Mutations at a nanobody interface with an antibiotic biosynthesis monooxygenase

The site on this Microbacteriaceae antibiotic biosynthesis monooxygenase posed a problem of mixed chemistry. Aromatic and aliphatic side chains lay among polar and charged ones, so a binder had to cover greasy surface while compensating for the water it stripped from polar groups. All structures and changes in binding described here were computed, and none was checked by experiment.

Target sequence: MPDSADPVTLIATFRAQQGQGSTVMSLISAYGEVVRAEPGNIFFDIYTDRDDSHAFVIIERYQNHDAFQQHLGGAAGAEFNSHLGPLIEGDGSELQFLRMAP

Starting nanobody sequence: EVQLLESGGGLVQPGGSLRLSCAASGRISSTWAVAWFRQAPGKERELVSEIIGEDLIYYADSVKGRFTISRDNSKNTLYLQMNSLKPEDTAVYYCNARRILFGGYVEYWGQGTLVTVSS

A model of the two together, with the target as the first chain:
């Protein structure tokens, strides 16, 4: 059973609007440096799809529930999202929370 | 916009049980976090239990083993089953929903339902 001490792992995906791939990459790279500096972040890894340089995949892990909550409440994230929103397609990113296999 | 409405609060004796419900006006998807918070008189609001996504479930230490959070996606409703209630559980209980964004969230609160545990 998951509990508050278990790591939190997730995948975030979104697609940059046509022509905005480099801008989004710069924005998320700068944000990633802030996230990796959080005491509770284990990793924050940024990818694009091999066949679509506008399709972003971010894989993230936080030490526990509290670490993830602190990450979500951070001012840097709120600022990043205000800049990201107009640059991506659709109604925002998709998130998938993962369960560690036994 | 999402509106949250709690129900099921009331007066109960120590050792008793109550089930709280929280109905949401909009559909809450698997990427949201849904939670119960409580606030006792003179104290800060505290997290009681939370579901993140489909099945990442967290309980405050003070309620582990006694409270069970659940959700019914077909009814767009969050529940809190409270067993073995203690006077210390007396509080206004608030339903909370957060649409989790990449790096942040948008948060919605209910108006609260009072739970009183006394003999």
């Amino acid at each position: 059973m998951p509990d508050s001490a278990d790591p939190v792992t997730l995948i975030a995906t979104f697609r940059a609007q046509q022509g905005q791939g480099s801008t989004v990459m710069s924005l998320i790279s700068a944000y990633g440096e802030v996230v990796r500096a959080e005491p509770g972040n284990i990793f924050f890894d940024i990818y694009t799809d091999r066949d679509d340089s506008h399709a972003f995949v971010i894989i993230e892990r936080y030490q526990n529930h509290d670490a993830f909550q602190q990450h979500l409440g951070g001012a840097a994230g709120a600022e990043f999202n205000s800049h990201l929103g107009p640059l991506i397609e659709g109604d925002g990113s998709e998130l998938q929370f993962l369960r560690m296999a036994p | 916009e999402v509106q949250l409405l709690e129900s099921g609060g009331g007066l109960v004796q120590p050792g008793g049980s109550l089930r709280l419900s929280c109905a949401a006006s909009g559909r809450i998807s698997s990427t949201w976090a849904v939670a119960w918070f409580r606030q006792a008189p003179g104290k800060e609001r505290e997290l009681v239990s939370e579901i993140i996504g489909e099945d990442l479930i967290y309980y405050a230490d003070s309620v582990k083993g006694r409270f069970t959070i659940s959700r019914d996606n077909s009814k767009n409703t969050l529940y809190l089953q409270m067993n073995s209630l203690k006077p210390e559980d007396t509080a206004v209980y608030y339903c909370n929903a957060r649409r989790i964004l990449f790096g942040g969230y948008v948060e919605y609160w209910g108006q609260g339902t009072l739970v009183t545990v006394s003999s």

The nanobody met the target through its CDR2 and CDR3 loops. Each design was made from, and compared with, the best so far, called the working design. All mutations were in the binder.

Design 1. For Y58G/R98L/F102M, the predicted outcome was essentially unchanged affinity. In CDR3, Met102 filled the same target pocket as phenylalanine (Ala12, Phe14, Ile28, Phe44, Ile58 and Phe80) and added a backbone hydrogen bond to target Ser93. Gly58 in CDR2 lost the packing on target Ser4 and His65, and Leu98 lost the hydrogen bond to target Gln69. Gains and losses may have cancelled, and the starting design was retained.

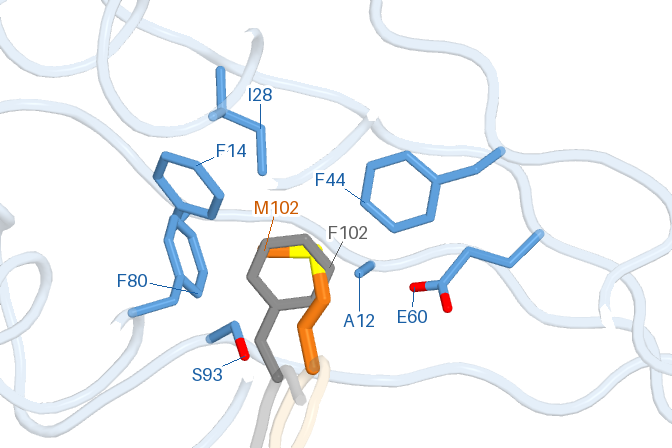
F102M is shown with the old side chain gray, the new one orange and target residues, including Phe14, Phe44 and Phe80, blue. Dashes in these pictures mark polar contacts in a single prediction; the discussion ignores those that don't recur across predictions.

Design 2. I52K/Y105I was expected to fall behind the working design. Binder Ile52 had rested against target Phe68 and Phe97, and binder Tyr105 against target Leu72. No reliable complex emerged. A charge on that greasy patch may have been costly, although the loss of the tyrosine ring could also have mattered.

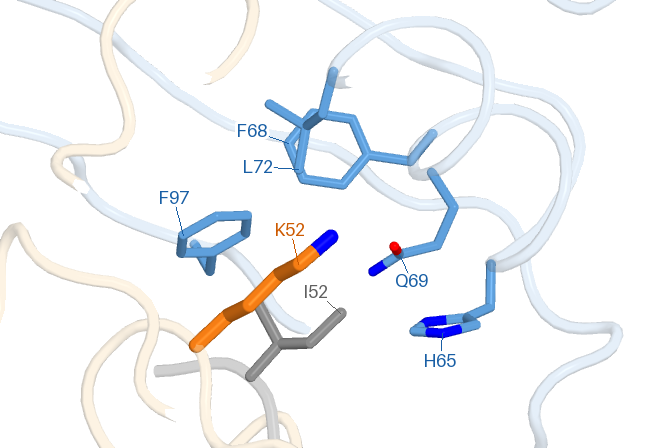
I52K is shown with target Phe68, Leu72 and Phe97.

Design 3. G53P/F102P likely bound more loosely, according to the prediction, and its placement was uncertain. Binder Gly53 had grazed target Phe97, while binder Phe102 had filled the pocket and made a backbone hydrogen bond to target Asn81. Proline restricts the backbone and lacks an amide hydrogen, so either loop may have been distorted.

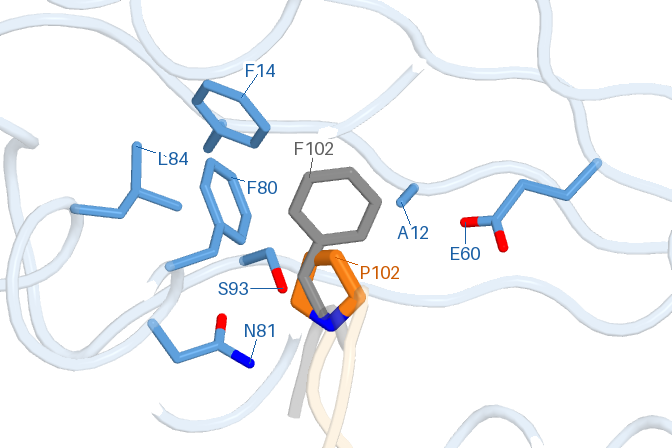
F102P is shown with target Phe80, Asn81 and Ser93.

Design 4. With D55A/L56K/F102H, modelled binding deteriorated, and no dependable arrangement was found. The mutations removed the carboxylate that paired with target Arg99, put a charge where leucine had touched target Pro2, and made the ring in the pocket more polar. Their effects could not be separated.

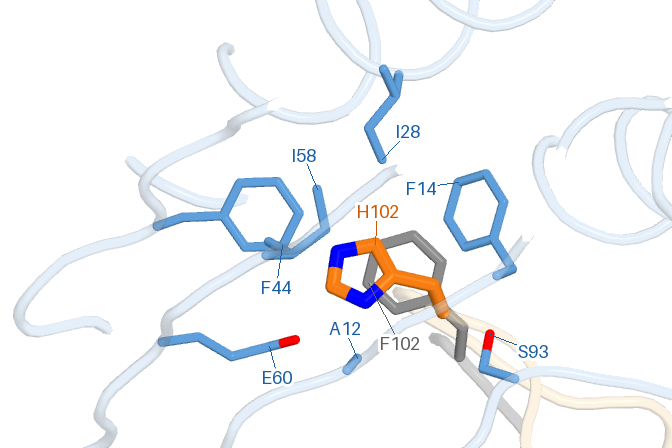
F102H is shown with target Phe14, Phe44 and Glu60.

Design 5. For F102E, the predicted outcome was a large gain of affinity. Glutamate gave up several hydrophobic contacts but still lay against target Phe44 and Phe80, and it formed hydrogen bonds to target Tyr31 and His71, plus a backbone bond to Ser93. Satisfying these polar groups apparently outweighed the nearby like charge of target Glu60. This became the working design.

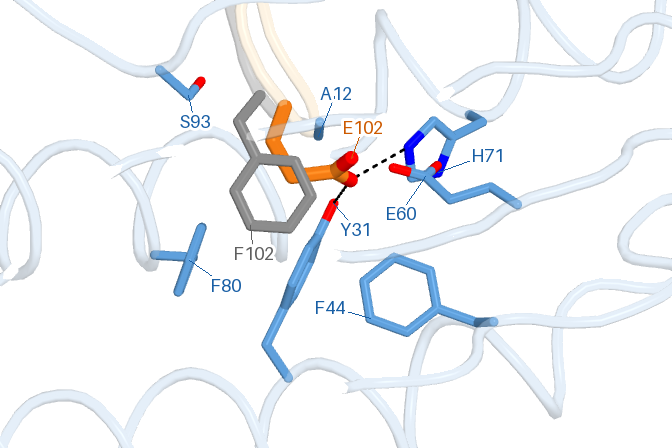
F102E is shown with target Tyr31, Glu60 and His71.

Design 6. I100Y was expected to come out level with the working design. In CDR3, Ile100 had contacted target Leu72 and Leu95. Tyrosine kept both, reached target Phe68 and Phe97, and hydrogen-bonded to Gln69, but binder Ile52 lost its own contact with Phe68. The extra contacts brought no evident benefit, and the mutation was dropped.

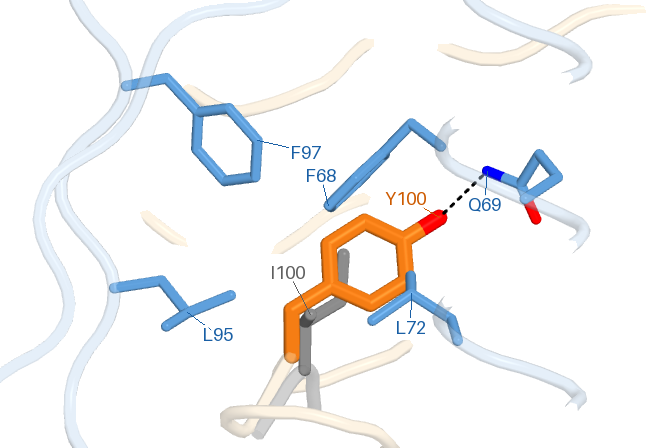
I100Y is shown with target Phe68, Gln69 and Phe97.

Design 7. L56M/G104S was computed to bind more tightly. Binder Leu56 had only brushed target Val8 and Phe97, whereas the longer methionine settled against both and against Pro2. Binder Ser104 turned a glancing contact with target Asn81 into a hydrogen bond. Either could have helped, and both were carried forward.

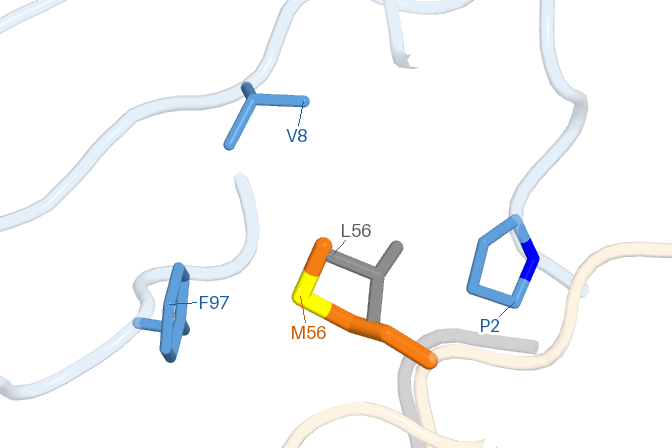
L56M is shown with target Pro2, Val8 and Phe97.

Design 8. With L101I/S104M, predicted binding deteriorated sharply, and the nanobody could not be placed reliably. Binder Leu101 had lain against target Gly92, where a side chain branching nearer the backbone may have fitted poorly. Methionine also lacked the hydroxyl that binder Ser104 had offered to target Asn81.

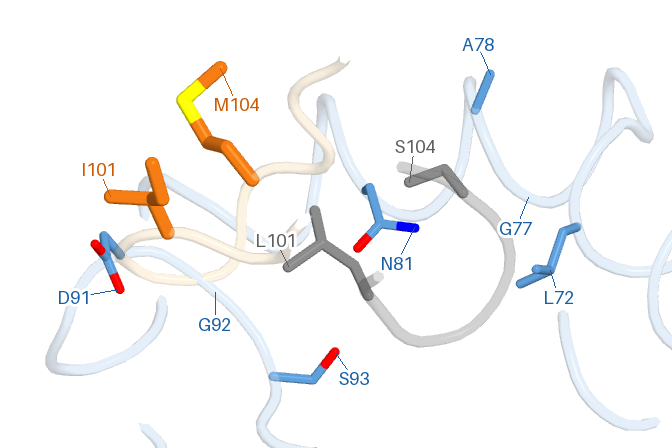
L101I/S104M is laid onto the earlier design's pose beside target Asn81 and Gly92.

Design 9. For R99G/E102T, the predicted outcome was a large loss of affinity, with no trustworthy structure. Binder Arg99 had held target Asp91 through a salt bridge and a hydrogen bond to its backbone. Glycine removed that side chain, and threonine at 102 was probably too short to reach target Tyr31 and His71.

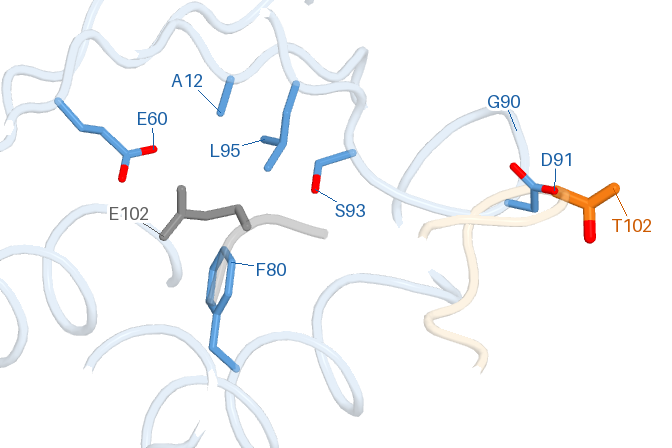
E102T is laid onto the earlier design's pose beside target Glu60, Phe80 and Ser93.

Design 10. S29D/T31N/E54S was expected to fall far behind the working design, and its binding geometry was unresolved. Binder Ser29 in CDR1 and Glu54 in CDR2 had made no lasting contact, and binder Thr31 had only skimmed target Leu95. The contacts did not explain this result.

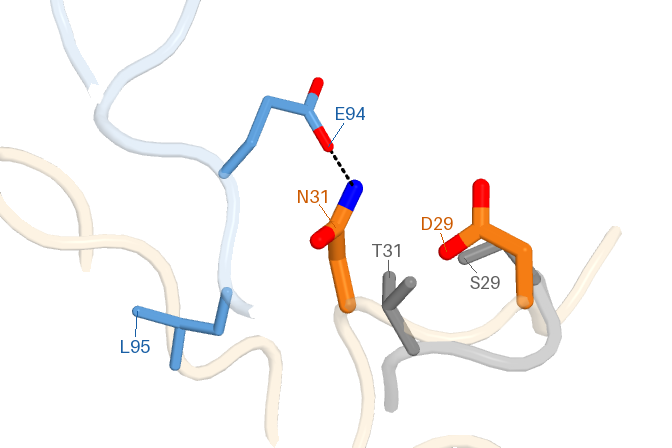
S29D/T31N is shown with target Glu94 and Leu95.

Design 11. I100K was computed to bind far more loosely and gave no convincing complex. Isoleucine had nestled against target Leu72 and Leu95. Since the bulkier tyrosine had been tolerated, the likely cause was the cost of burying a charge among leucines.

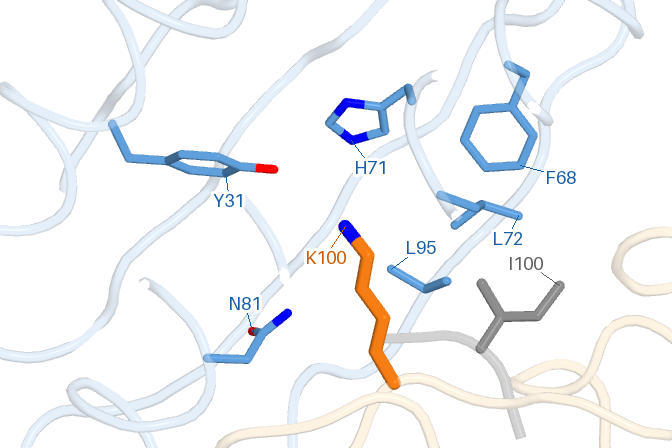
I100K is shown with target Phe68, Leu72 and Leu95.

Design 12. With Y58T/I100L/E102L, modelled binding deteriorated. Binder Leu102 occupied the pocket without the hydrogen bonds to target Tyr31 and His71, and binder Thr58 kept only a faint contact with target His65. Binder Leu100 exchanged target Leu72 for Phe97. Binder Glu50 and Ser104 each lost a hydrogen bond too, so weaker polar pairing was a plausible cause.

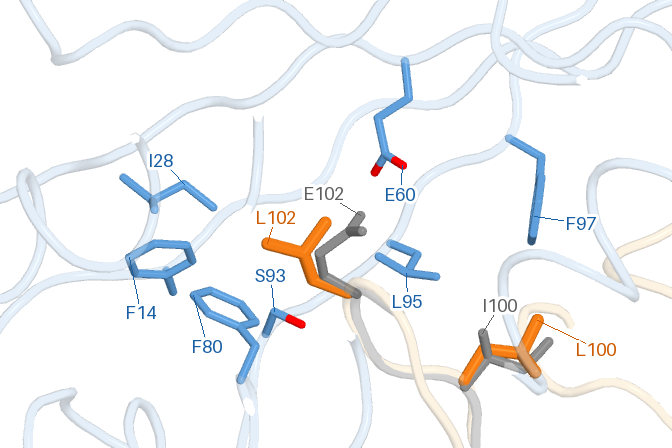
I100L/E102L is shown with target Phe80, Leu95 and Phe97.

Design 13. For D55N/G103A, the predicted outcome was a large loss of affinity, without a well-defined complex. Asparagine removed the charge that had paired with target Arg99. Binder Gly103 had sat close to target Tyr31, His71, Gly77 and their neighbours, where even a methyl group may have caused crowding.

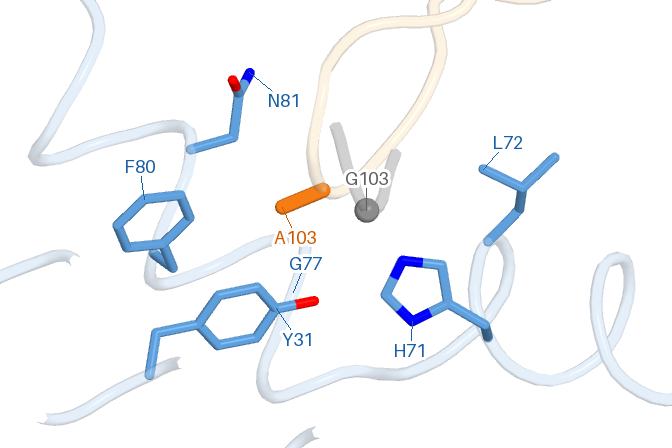
G103A is shown with target Tyr31, His71 and Gly77.

Design 14. T31N/G53T/I100L was expected to come out ahead of the working design. Binder Thr53 reached target Phe97, where glycine had made no steady contact, and binder Leu100 traded target Leu72 for the same ring while keeping Leu95. Binder Asn31 merely grazed target Glu94. Better coverage of Phe97 may have helped, although no mutation was isolated. All three were carried forward.

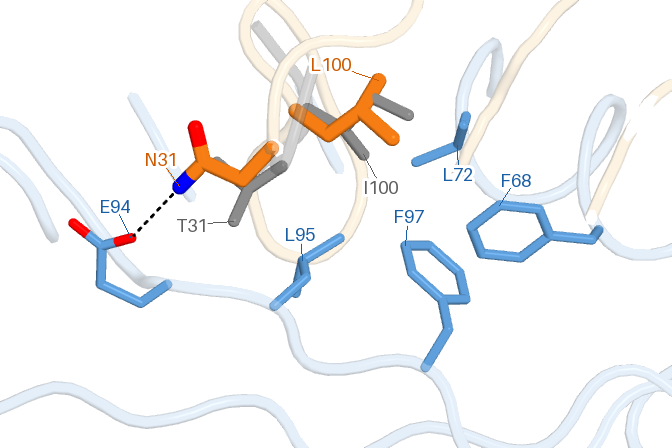
T31N/I100L is shown with target Glu94, Leu95 and Phe97.

Design 15. I52P/G103Y was computed to bind far more loosely, and no credible placement emerged. Proline may have disrupted the packing of binder Ile52 on target Phe68 and Phe97, while tyrosine probably overfilled the narrow space around binder Gly103.

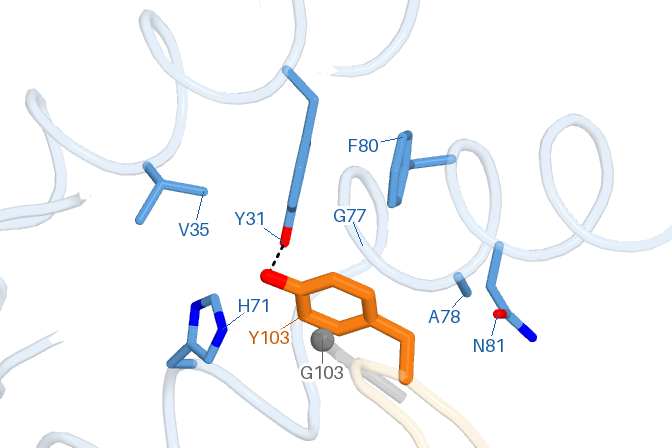
G103Y is shown with target Tyr31, His71 and Ala78.

Design 16. With I52S/Y58L/E102I, predicted binding deteriorated greatly. Binder Ser52 lost target Phe68 and Phe97 and, like binder Leu58, only brushed target His65. Binder Glu50 lost its hydrogen bonds to target His65 and Gln69. Binder Ile102 lodged in the pocket but could not bond to target Tyr31 or His71, so both loops probably contributed.

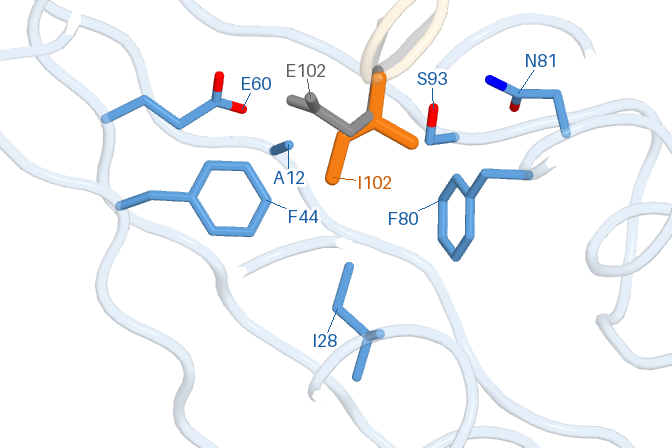
E102I is shown with target Ala12, Phe44 and Phe80.

Design 14 was the best overall. It carried T31N/G53T/L56M/I100L/F102E/G104S and was predicted to bind far better than the starting nanobody, with a confidently modelled interface.

Final nanobody sequence: EVQLLESGGGLVQPGGSLRLSCAASGRISSNWAVAWFRQAPGKERELVSEIITEDMIYYADSVKGRFTISRDNSKNTLYLQMNSLKPEDTAVYYCNARRLLEGSYVEYWGQGTLVTVSS

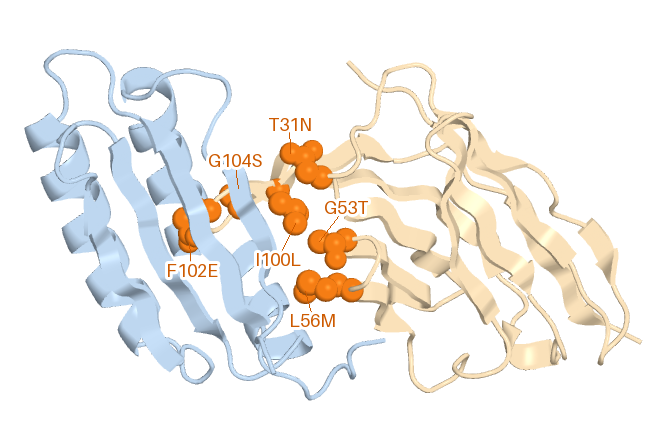
The final complex is shown with the target pale blue, the binder pale orange and the mutated side chains as orange spheres.

The predictions most clearly favored glutamate at binder position 102, where it reached target Tyr31 and His71 within a largely hydrophobic pocket. They also favored uncharged side chains with hydrophobic surface at binder positions 52, 53, 56 and 100, gathered around target Phe97. The preferred polar pairs, though never tested singly, joined binder Glu50 to target His65 and Gln69, binder Asp55 to target Arg99, binder Arg99 to target Asp91, and binder Ser104 to target Asn81. The predictions disfavored lysine at binder position 100 and, less certainly because mutations came together, prolines in the contact loops, anything larger than glycine at 103, and shorter or purely hydrophobic replacements for Glu102.